The target was a MerR family transcriptional regulator from Gammaproteobacteria, possibly a single domain of that protein. Its binding site centered on an exposed loop and the helix leading into it, with charged residues around the rim. The binder was a helical miniprotein of 82 residues.

Target sequence: MQSNTDLYQLNSHLISFTQICDCCELPATTLAEMLDYGVIAPSAMTITEHEALYEAECIQKVRKAARLCRDLEVNIAGAALALDLLDEINTLRERLLIVE

Starting binder: SLLEEAEELIEEIMRRVEEDVEEVDLKYAIKRLKKARRRVWRELRRMKREGGASEEELAERMEMLKRLIQAINYVRQLLAAQ

Structure prediction before any mutation:
């Protein structure tokens, strides 16, 4: 019984590919390219492109990638790389603050 | 390889969690698992797009992706209990 409640709560915070496109006002082809370069990845047991579900927090990452493309005039591959590097920098900074 | 790296990461994190590991390491563990999830997902997408991968190869990446998702959720539950 408790496992059903936990799974339901996890599933209720998940959104579809189409919902991300609508929320971020992006063409499906653009979001598909972001998936190809790993800007976001699925968070649910169904992980095919048509049945994959994503954490709602992915919206922020998708919007940031789109903003990087617009502001830096880079393609999605470049935005994905920038996001990866920024995340690594933030992780290293958090590790340094803990040590000190 | 990517799959070997991901498997080693899961094993390392699960071992450390069973040891007396503080919650600060749990956040770092989640970040590492999410990075591995993203890398496995990118490879799976590339293989489907390019074709030529066997069903077994695709299934291996799919299974690793599911294991990474499960590991992330498990560590997140541990972090929330802190």
């Amino acid at each position: 019984m408790q496992s059903n409640t936990d799974l339901y709560q996890l599933n209720s915070h998940l959104i579809s590919f189409t919902q991300i496109c609508d929320c971020c006002e992006l063409p499906a082809t653009t979001l598909a390219e972001m998936l190809d370069y790993g800007v976001i990845a699925p968070s649910a047991m169904t992980i095919t492109e048509h049945e994959a579900l994503y954490e709602a927090e992915c919206i922020q990452k998708v919007r940031k990638a789109a903003r990087l493309c617009r502001d830096l005039e880079v393609n999605i591959a470049g935005a994905a790389l920038a996001l990866d590097l920024l995340d690594e920098i933030n992780t290293l900074r958090e590790r340094l603050l803990i040590v000190e | 390889s990517l799959l070997e790296e991901a498997e080693e990461l899961i094993e390392e994190i699960m071992r450390r969690v069973e040891e007396d590991v503080e919650e600060v390491d749990l956040k770092y563990a989640i970040k590492r698992l999410k990075k591995a999830r993203r890398r496995v997902w990118r490879e799976l997408r590339r293989m489907k797009r390019e074709g030529g991968a066997s069903e077994e190869e695709l299934a291996e990446r799919m299974e690793m992706l599911k294991r990474l998702i499960q590991a992330i959720n498990y560590v997140r539950q541990l972090l929330a209990a802190q």

The binder's second helix lay across the target from Arg95 to Asp36, passing over the loop at Gly38 to Ser43. Its third helix reached the target's Ser43 and Glu55. All structures and outcomes described here were predicted by computer rather than measured. Each mutant was made from, and compared with, the best design so far, called the reference.

The first mutant carried Ile69→Leu in the third helix, where isoleucine rested against the target's Ser43. Predicted affinity was essentially unchanged, and the starting design remained the reference. Leucine, an isomer of isoleucine, made the same contact, although the binder's Arg37 lost its packing on the target's Ala41.

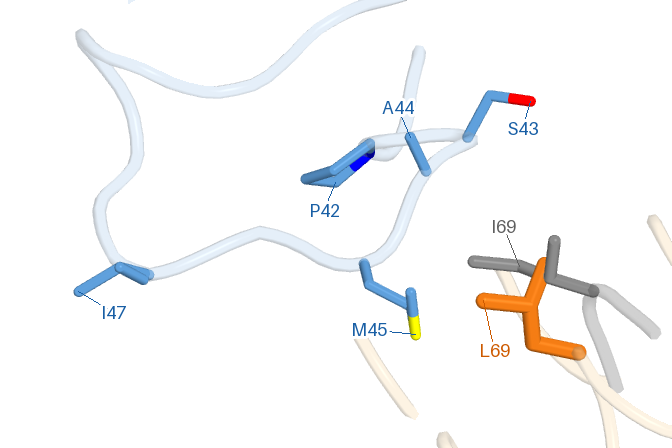
Ile69→Leu near target Ser43 and Met45, with the old side chain in gray, the new one in orange and target residues in blue. Throughout, dashed lines are the polar contacts of just the one model drawn; only those that persist from model to model count as bonds in the text.

Lys31→Leu replaced a second-helix lysine that packed against and hydrogen-bonded to the target's Thr91 and formed a salt bridge with Glu94. The substitution was expected to leave affinity about the same and was not kept. Leucine retained only the packing, suggesting that the polar contacts contributed little, as is common for those exposed to water.

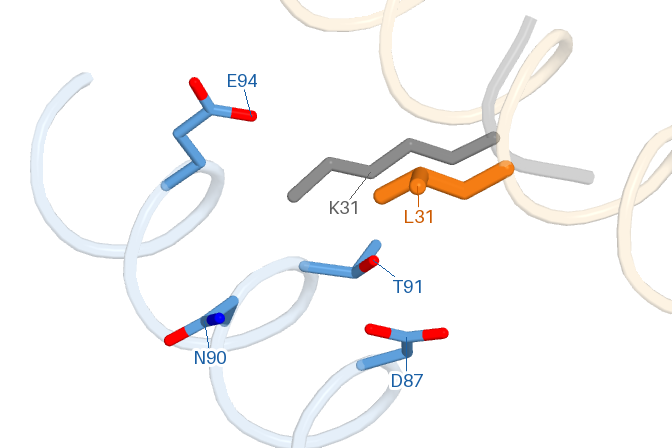
Lys31→Leu beside target Thr91 and Glu94.

At the other end of that helix, Arg49→Gln removed a charge paired with the target's Asp36. No appreciable change in affinity was predicted, so the reference stood. Glutamine hardly reached Asp36, but the binder's Arg45 also paired with that aspartate and may have made Arg49 dispensable.

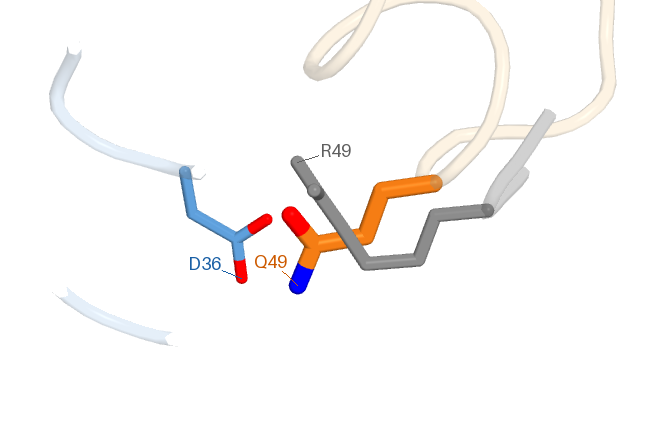
Arg49→Gln beside target Asp36.

Arg42→Asn shortened a second-helix side chain that lay against the target's Tyr37 and hydrogen-bonded to its backbone. This mutant was expected to reduce affinity and was discarded. The model could not place it reliably on the target, leaving no contacts from which to explain the loss.

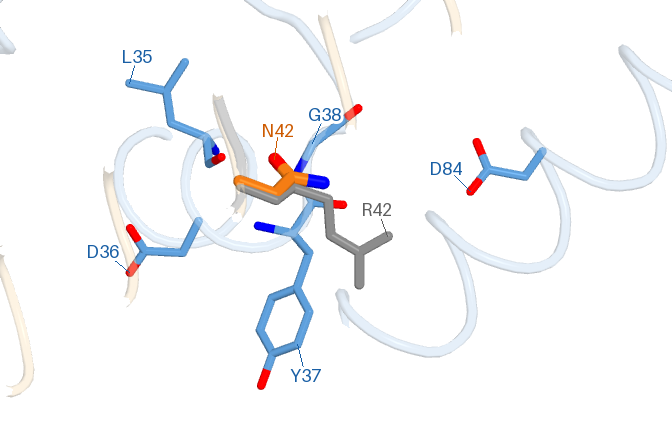
Arg42→Asn, superimposed on the reference pose, near target Asp36, Tyr37 and Gly38.

Arg42→Ala cut the same Tyr37-contacting arginine back to a methyl group. It was expected to enhance affinity greatly, and this mutant became the reference. Alanine only grazed the target's Leu35, Asp36 and Gly38, but its neighbors gained packing: the binder's Arg38 on Ile40 and Ala41, and its Trp41 on Ala52. A very small side chain probably let the helix settle more closely. Asparagine, bulkier, polar and less suited to a helix, may not have allowed this.

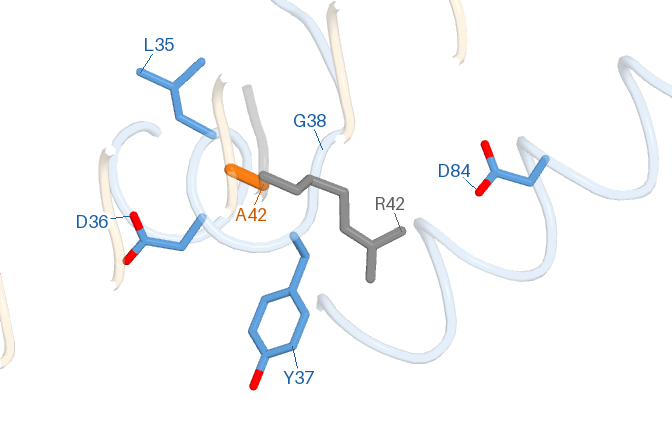
Arg42→Ala near target Leu35, Asp36, Tyr37 and Gly38.

Next door, Trp41→Tyr exchanged the aromatic ring that covered the target's Ala41, Pro42 and Ala52. An enhancement of affinity was expected, and the tyrosine joined Ala42 in the reference. It packed on Leu35, Ala41 and Pro42 of the target, while the binder's Lys34 gained a salt bridge to Glu55. The smaller ring apparently fitted this nonpolar patch better while still spanning it.

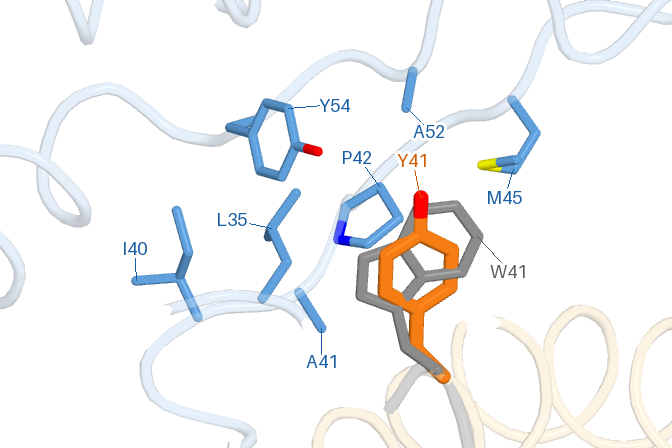
Trp41→Tyr among target Leu35, Ala41, Pro42 and Ala52.

One mutant combined Arg37→His, Tyr41→Glu and Arg49→Gln. Arg37 had packed on the target's Ala41 and Pro42 and hydrogen-bonded to Ser43, Tyr41 had covered the nonpolar patch, and Arg49 had paired with Asp36. The combination was expected to reduce affinity severely and was rejected. No dependable pose emerged. A carboxylate on the nonpolar patch was a plausible cause, but the substitutions were not separated in this background.

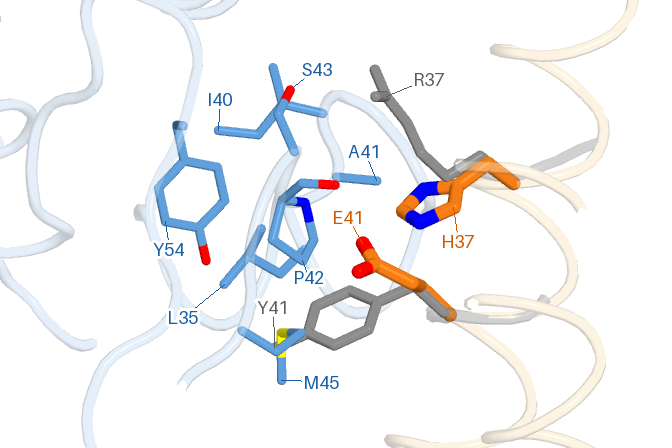
Tyr41→Glu and Arg37→His, superimposed on the reference pose, near target Leu35, Ala41, Pro42 and Ser43.

Arg45→Tyr altered a second-helix residue that hydrogen-bonded to the backbone of the target's Ala32, packed on Leu35 and formed a salt bridge with Asp36. The expected effect was reduced affinity, so arginine stayed. Tyrosine lay against the same residues but made neither polar interaction, and the binder's Lys34 lost its link to Glu55. Packing alone seemed a poor replacement for a positive hydrogen-bond donor here.

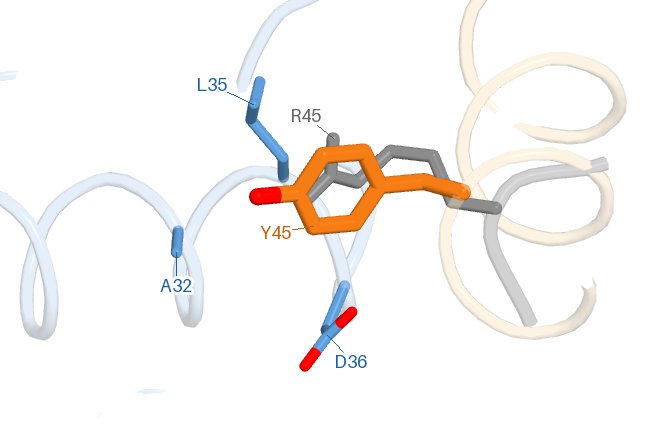
Arg45→Tyr against target Ala32, Leu35 and Asp36.

Met62→Arg, Leu65→Val and Arg76→Lys were made together in the third helix. Met62 had only brushed the target's Met45 and Glu49, Leu65 had scarcely reached Met45, and Arg76 had paired with Glu55. The set was expected to enhance affinity, and all three entered the reference. Arg62 packed against Glu49 and formed a salt bridge with it, Val65 packed on Met45, and Lys76 preserved the Glu55 pairing. The third helix thus appeared better engaged, though no single substitution could be credited.

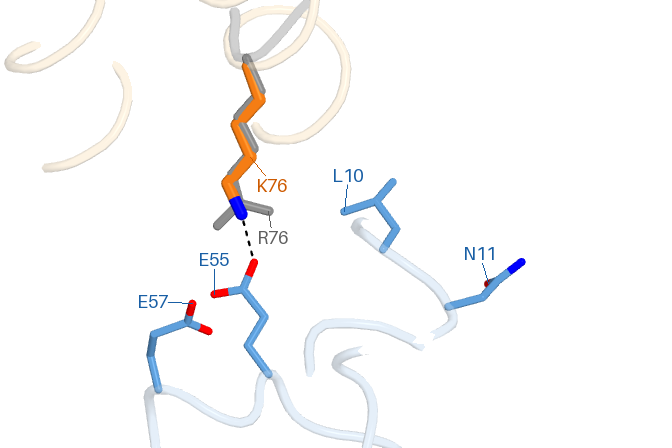
Arg76→Lys near target Glu55 and Glu57.

Ile69→Leu was then repeated in this new background, where isoleucine still touched the target's Ser43. This time it was expected to reduce affinity, and isoleucine was retained. Leucine kept the contact, but the binder's Lys34 parted from Glu55, and its Arg37 lost Ala41 and the hydrogen bond to Ser43. The altered interface may have been less tolerant of a change in side-chain shape.

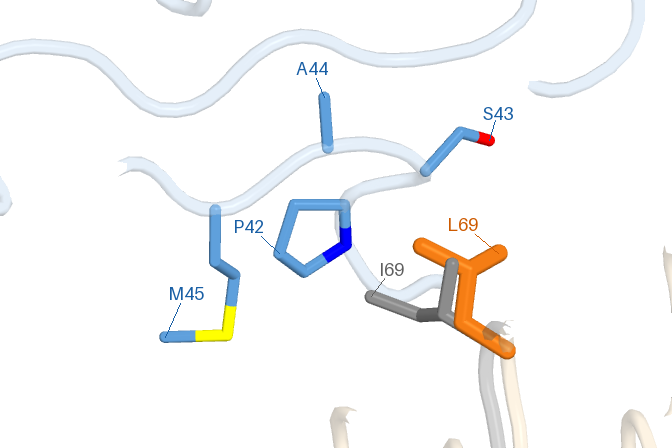
Ile69→Leu near target Pro42, Ser43 and Met45.

Another mutant carried Arg37→Trp, Arg38→Gln and Arg45→Lys. Arg37 had held the target's Ala41 to Ser43, and Arg45 its Ala32, Leu35 and Asp36. Arg38 had packed on Gly38, Ile40 and Ala41, hydrogen-bonded to the Gly38 backbone and paired with Asp84. A large reduction in affinity was expected, and none of the substitutions was kept. The binder's position became uncertain, perhaps because so many central polar contacts were disturbed at once.

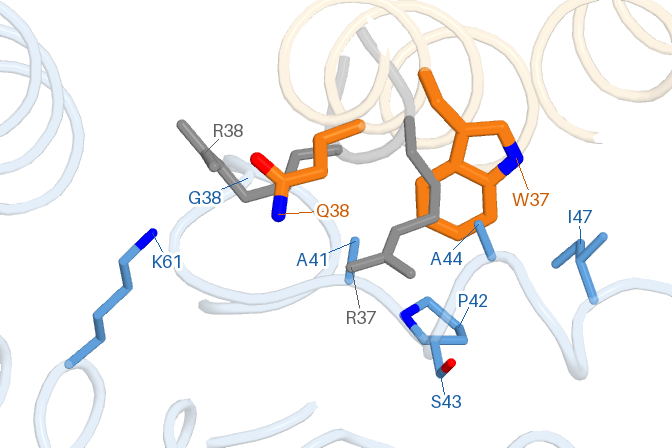
Arg38→Gln and Arg37→Trp, superimposed on the reference pose, near target Gly38, Ala41, Pro42 and Ser43.

Arg38→Ile changed only the arginine that linked the target's Gly38 and Asp84, and which also sat close to the like charge of the target's Lys61. It was expected to reduce affinity and was set aside. Isoleucine still packed on Gly38 and Ala41, but lost Ile40, the hydrogen bond and the salt bridge. Those interactions apparently outweighed any repulsion from Lys61.

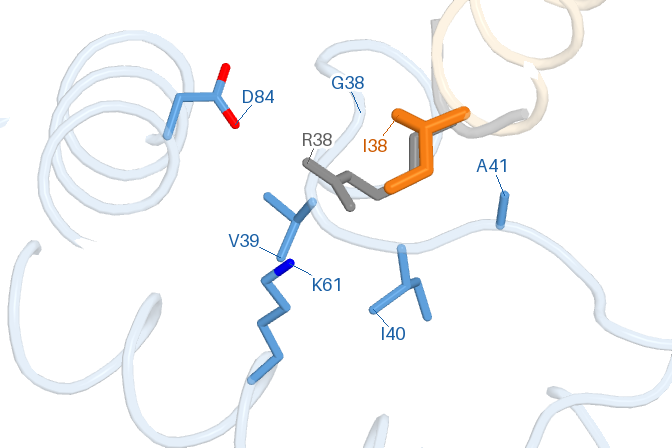
Arg38→Ile near target Gly38, Ala41, Lys61 and Asp84.

Lys31→Arg returned to the lysine bonded to the target's Thr91 and Glu94. Affinity was predicted to hold steady, and lysine stayed. Arginine preserved both interactions and added packing on Thr91. Together with the earlier leucine, this suggested a permissive position at the edge of the site.

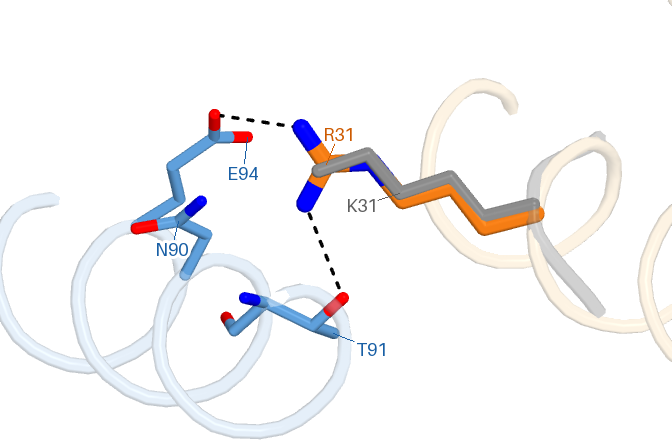
Lys31→Arg beside target Thr91 and Glu94.

Ala42→Gly deleted a methyl group that by now packed on the target's Asp36. The mutant was expected to bind about as well as the reference, which kept its alanine. Glycine made only glancing contact with Leu35 and Asp36, while the binder's Arg46 gained packing on Asp36. Small size therefore seemed to matter more at position 42 than any contact of its own.

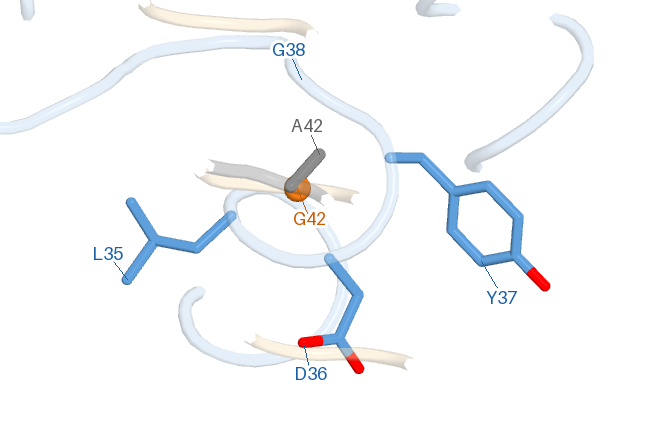
Ala42→Gly near target Leu35 and Asp36.

Tyr41→Val removed the ring that now spanned the target's Leu35, Ala41, Pro42 and Met45. This was expected to reduce affinity sharply, and tyrosine was retained. Valine reached only Ala41 and Pro42; elsewhere, the binder's Arg37 lost its bond to Ser43 and Arg62 its packing on Glu49. Being nonpolar was evidently insufficient without the reach of tyrosine or tryptophan.

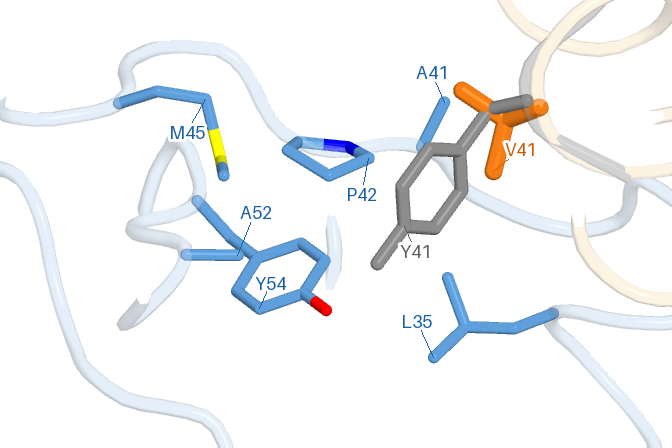
Tyr41→Val among target Leu35, Ala41, Pro42 and Met45.

Arg37→Asp, Lys76→Arg and Gln77→Met formed the next mutant. Arg37 had packed on the target loop and hydrogen-bonded to Ser43 and the Pro42 backbone, Lys76 had paired with Glu55, and Gln77 had no consistent partner. Together they were expected to reduce affinity greatly and were dropped. No trustworthy complex was obtained. Aspartate, unable to donate a hydrogen bond to a backbone carbonyl, was the likeliest culprit, but it was not tested alone.

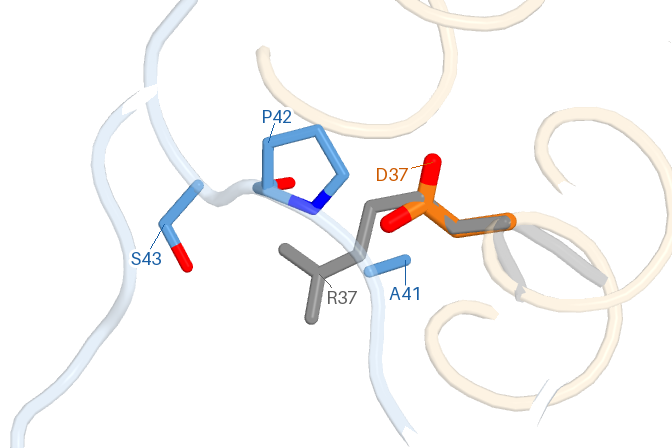
Arg37→Asp, superimposed on the reference pose, near target Ala41, Pro42 and Ser43.

Lys34→Tyr replaced the second-helix lysine paired with the target's Glu55. Reduced affinity was expected, and the reference was unchanged. Tyrosine made little contact with the glutamate, which paired with the binder's Arg37 instead. That rearrangement apparently did not make up for the missing charge at position 34.

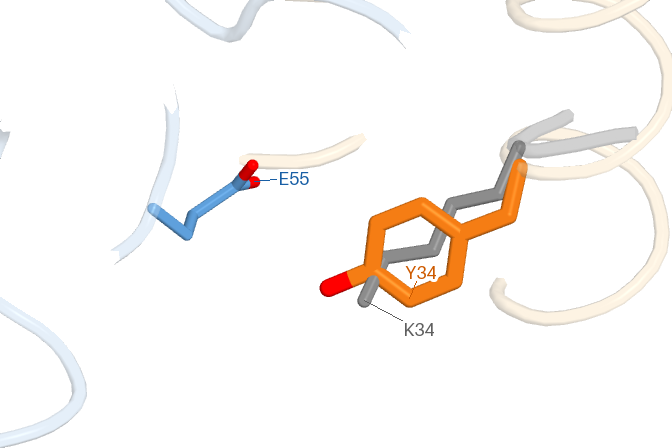
Lys34→Tyr beside target Glu55.

Arg38→His, Tyr41→His and Val65→Ile were combined, altering the link to the target's Gly38 and Asp84, the ring on its nonpolar patch and the third helix's contact with Met45. The mutant was expected to reduce affinity markedly and was not adopted. His38 kept the backbone hydrogen bond but lost the salt bridge, His41 no longer reached Leu35 or Met45, and Ile65 only skimmed Met45. These losses echoed those of Ile38 and Val41, though their individual shares were unknown.

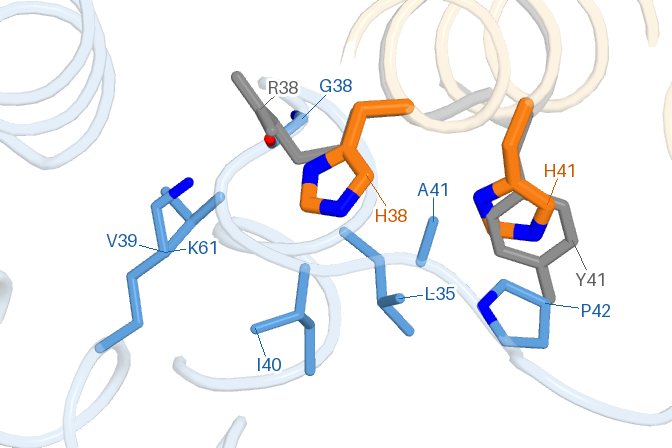
Arg38→His and Tyr41→His near target Leu35, Gly38, Ala41 and Pro42.

Arg37→Asn shortened the side chain that lay along the target's Ala41, Pro42 and Ser43. It was expected to have little effect on affinity, and arginine remained. Asparagine kept only the hydrogen bond to the Pro42 backbone. The binder's Ile69 gained packing on Ala44, while its Asp25 lost a salt bridge to Arg95. A neutral hydrogen-bond donor thus seemed adequate at position 37.

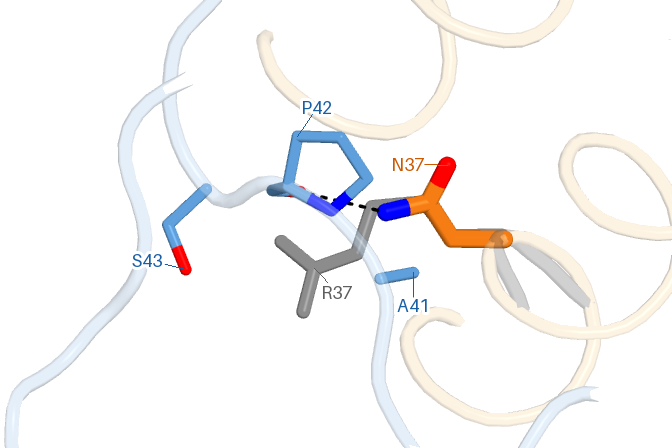
Arg37→Asn near target Ala41, Pro42 and Ser43.

The best design overall carried Trp41→Tyr, Arg42→Ala, Met62→Arg, Leu65→Val and Arg76→Lys. Its interface was modelled with confidence, and it was expected to bind far more strongly than the starting design.

Final binder: SLLEEAEELIEEIMRRVEEDVEEVDLKYAIKRLKKARRRVYAELRRMKREGGASEEELAERREMVKRLIQAINYVKQLLAAQ

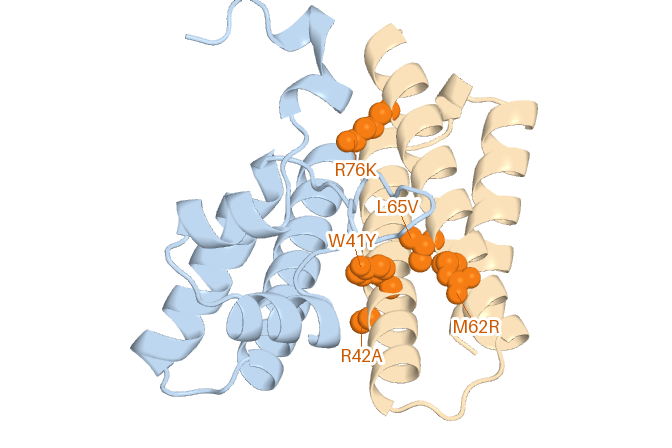
The final complex, with the target in pale blue, the binder in pale orange and the side chains that differ from the start as orange spheres.

The predictions favored a binder whose second helix sat close to the target's loop. This called for a large aromatic residue at binder position 41, preferably tyrosine, over the target's Leu35, Ala41, Pro42 and Met45, and for alanine or glycine at binder position 42. Around this core, they favored long, positive side chains: Arg38 for the target's Gly38 backbone and Asp84, Arg45 for Ala32 and Asp36, and Lys34 for Glu55. On the third helix, Arg62, Val65 and Lys76 were favored as a group, facing Glu49, Met45 and Glu55, with isoleucine at position 69 against Ser43.

Binder positions 31 and 49 tolerated the substitutions tried singly, and position 37 accepted arginine or asparagine. The predictions argued against arginine or asparagine at 42, a short side chain at 41, and nonpolar or aromatic replacements for the charges at 34, 38 and 45. Acidic residues at 37 or 41 were also suspect, although they appeared only in combination with other substitutions.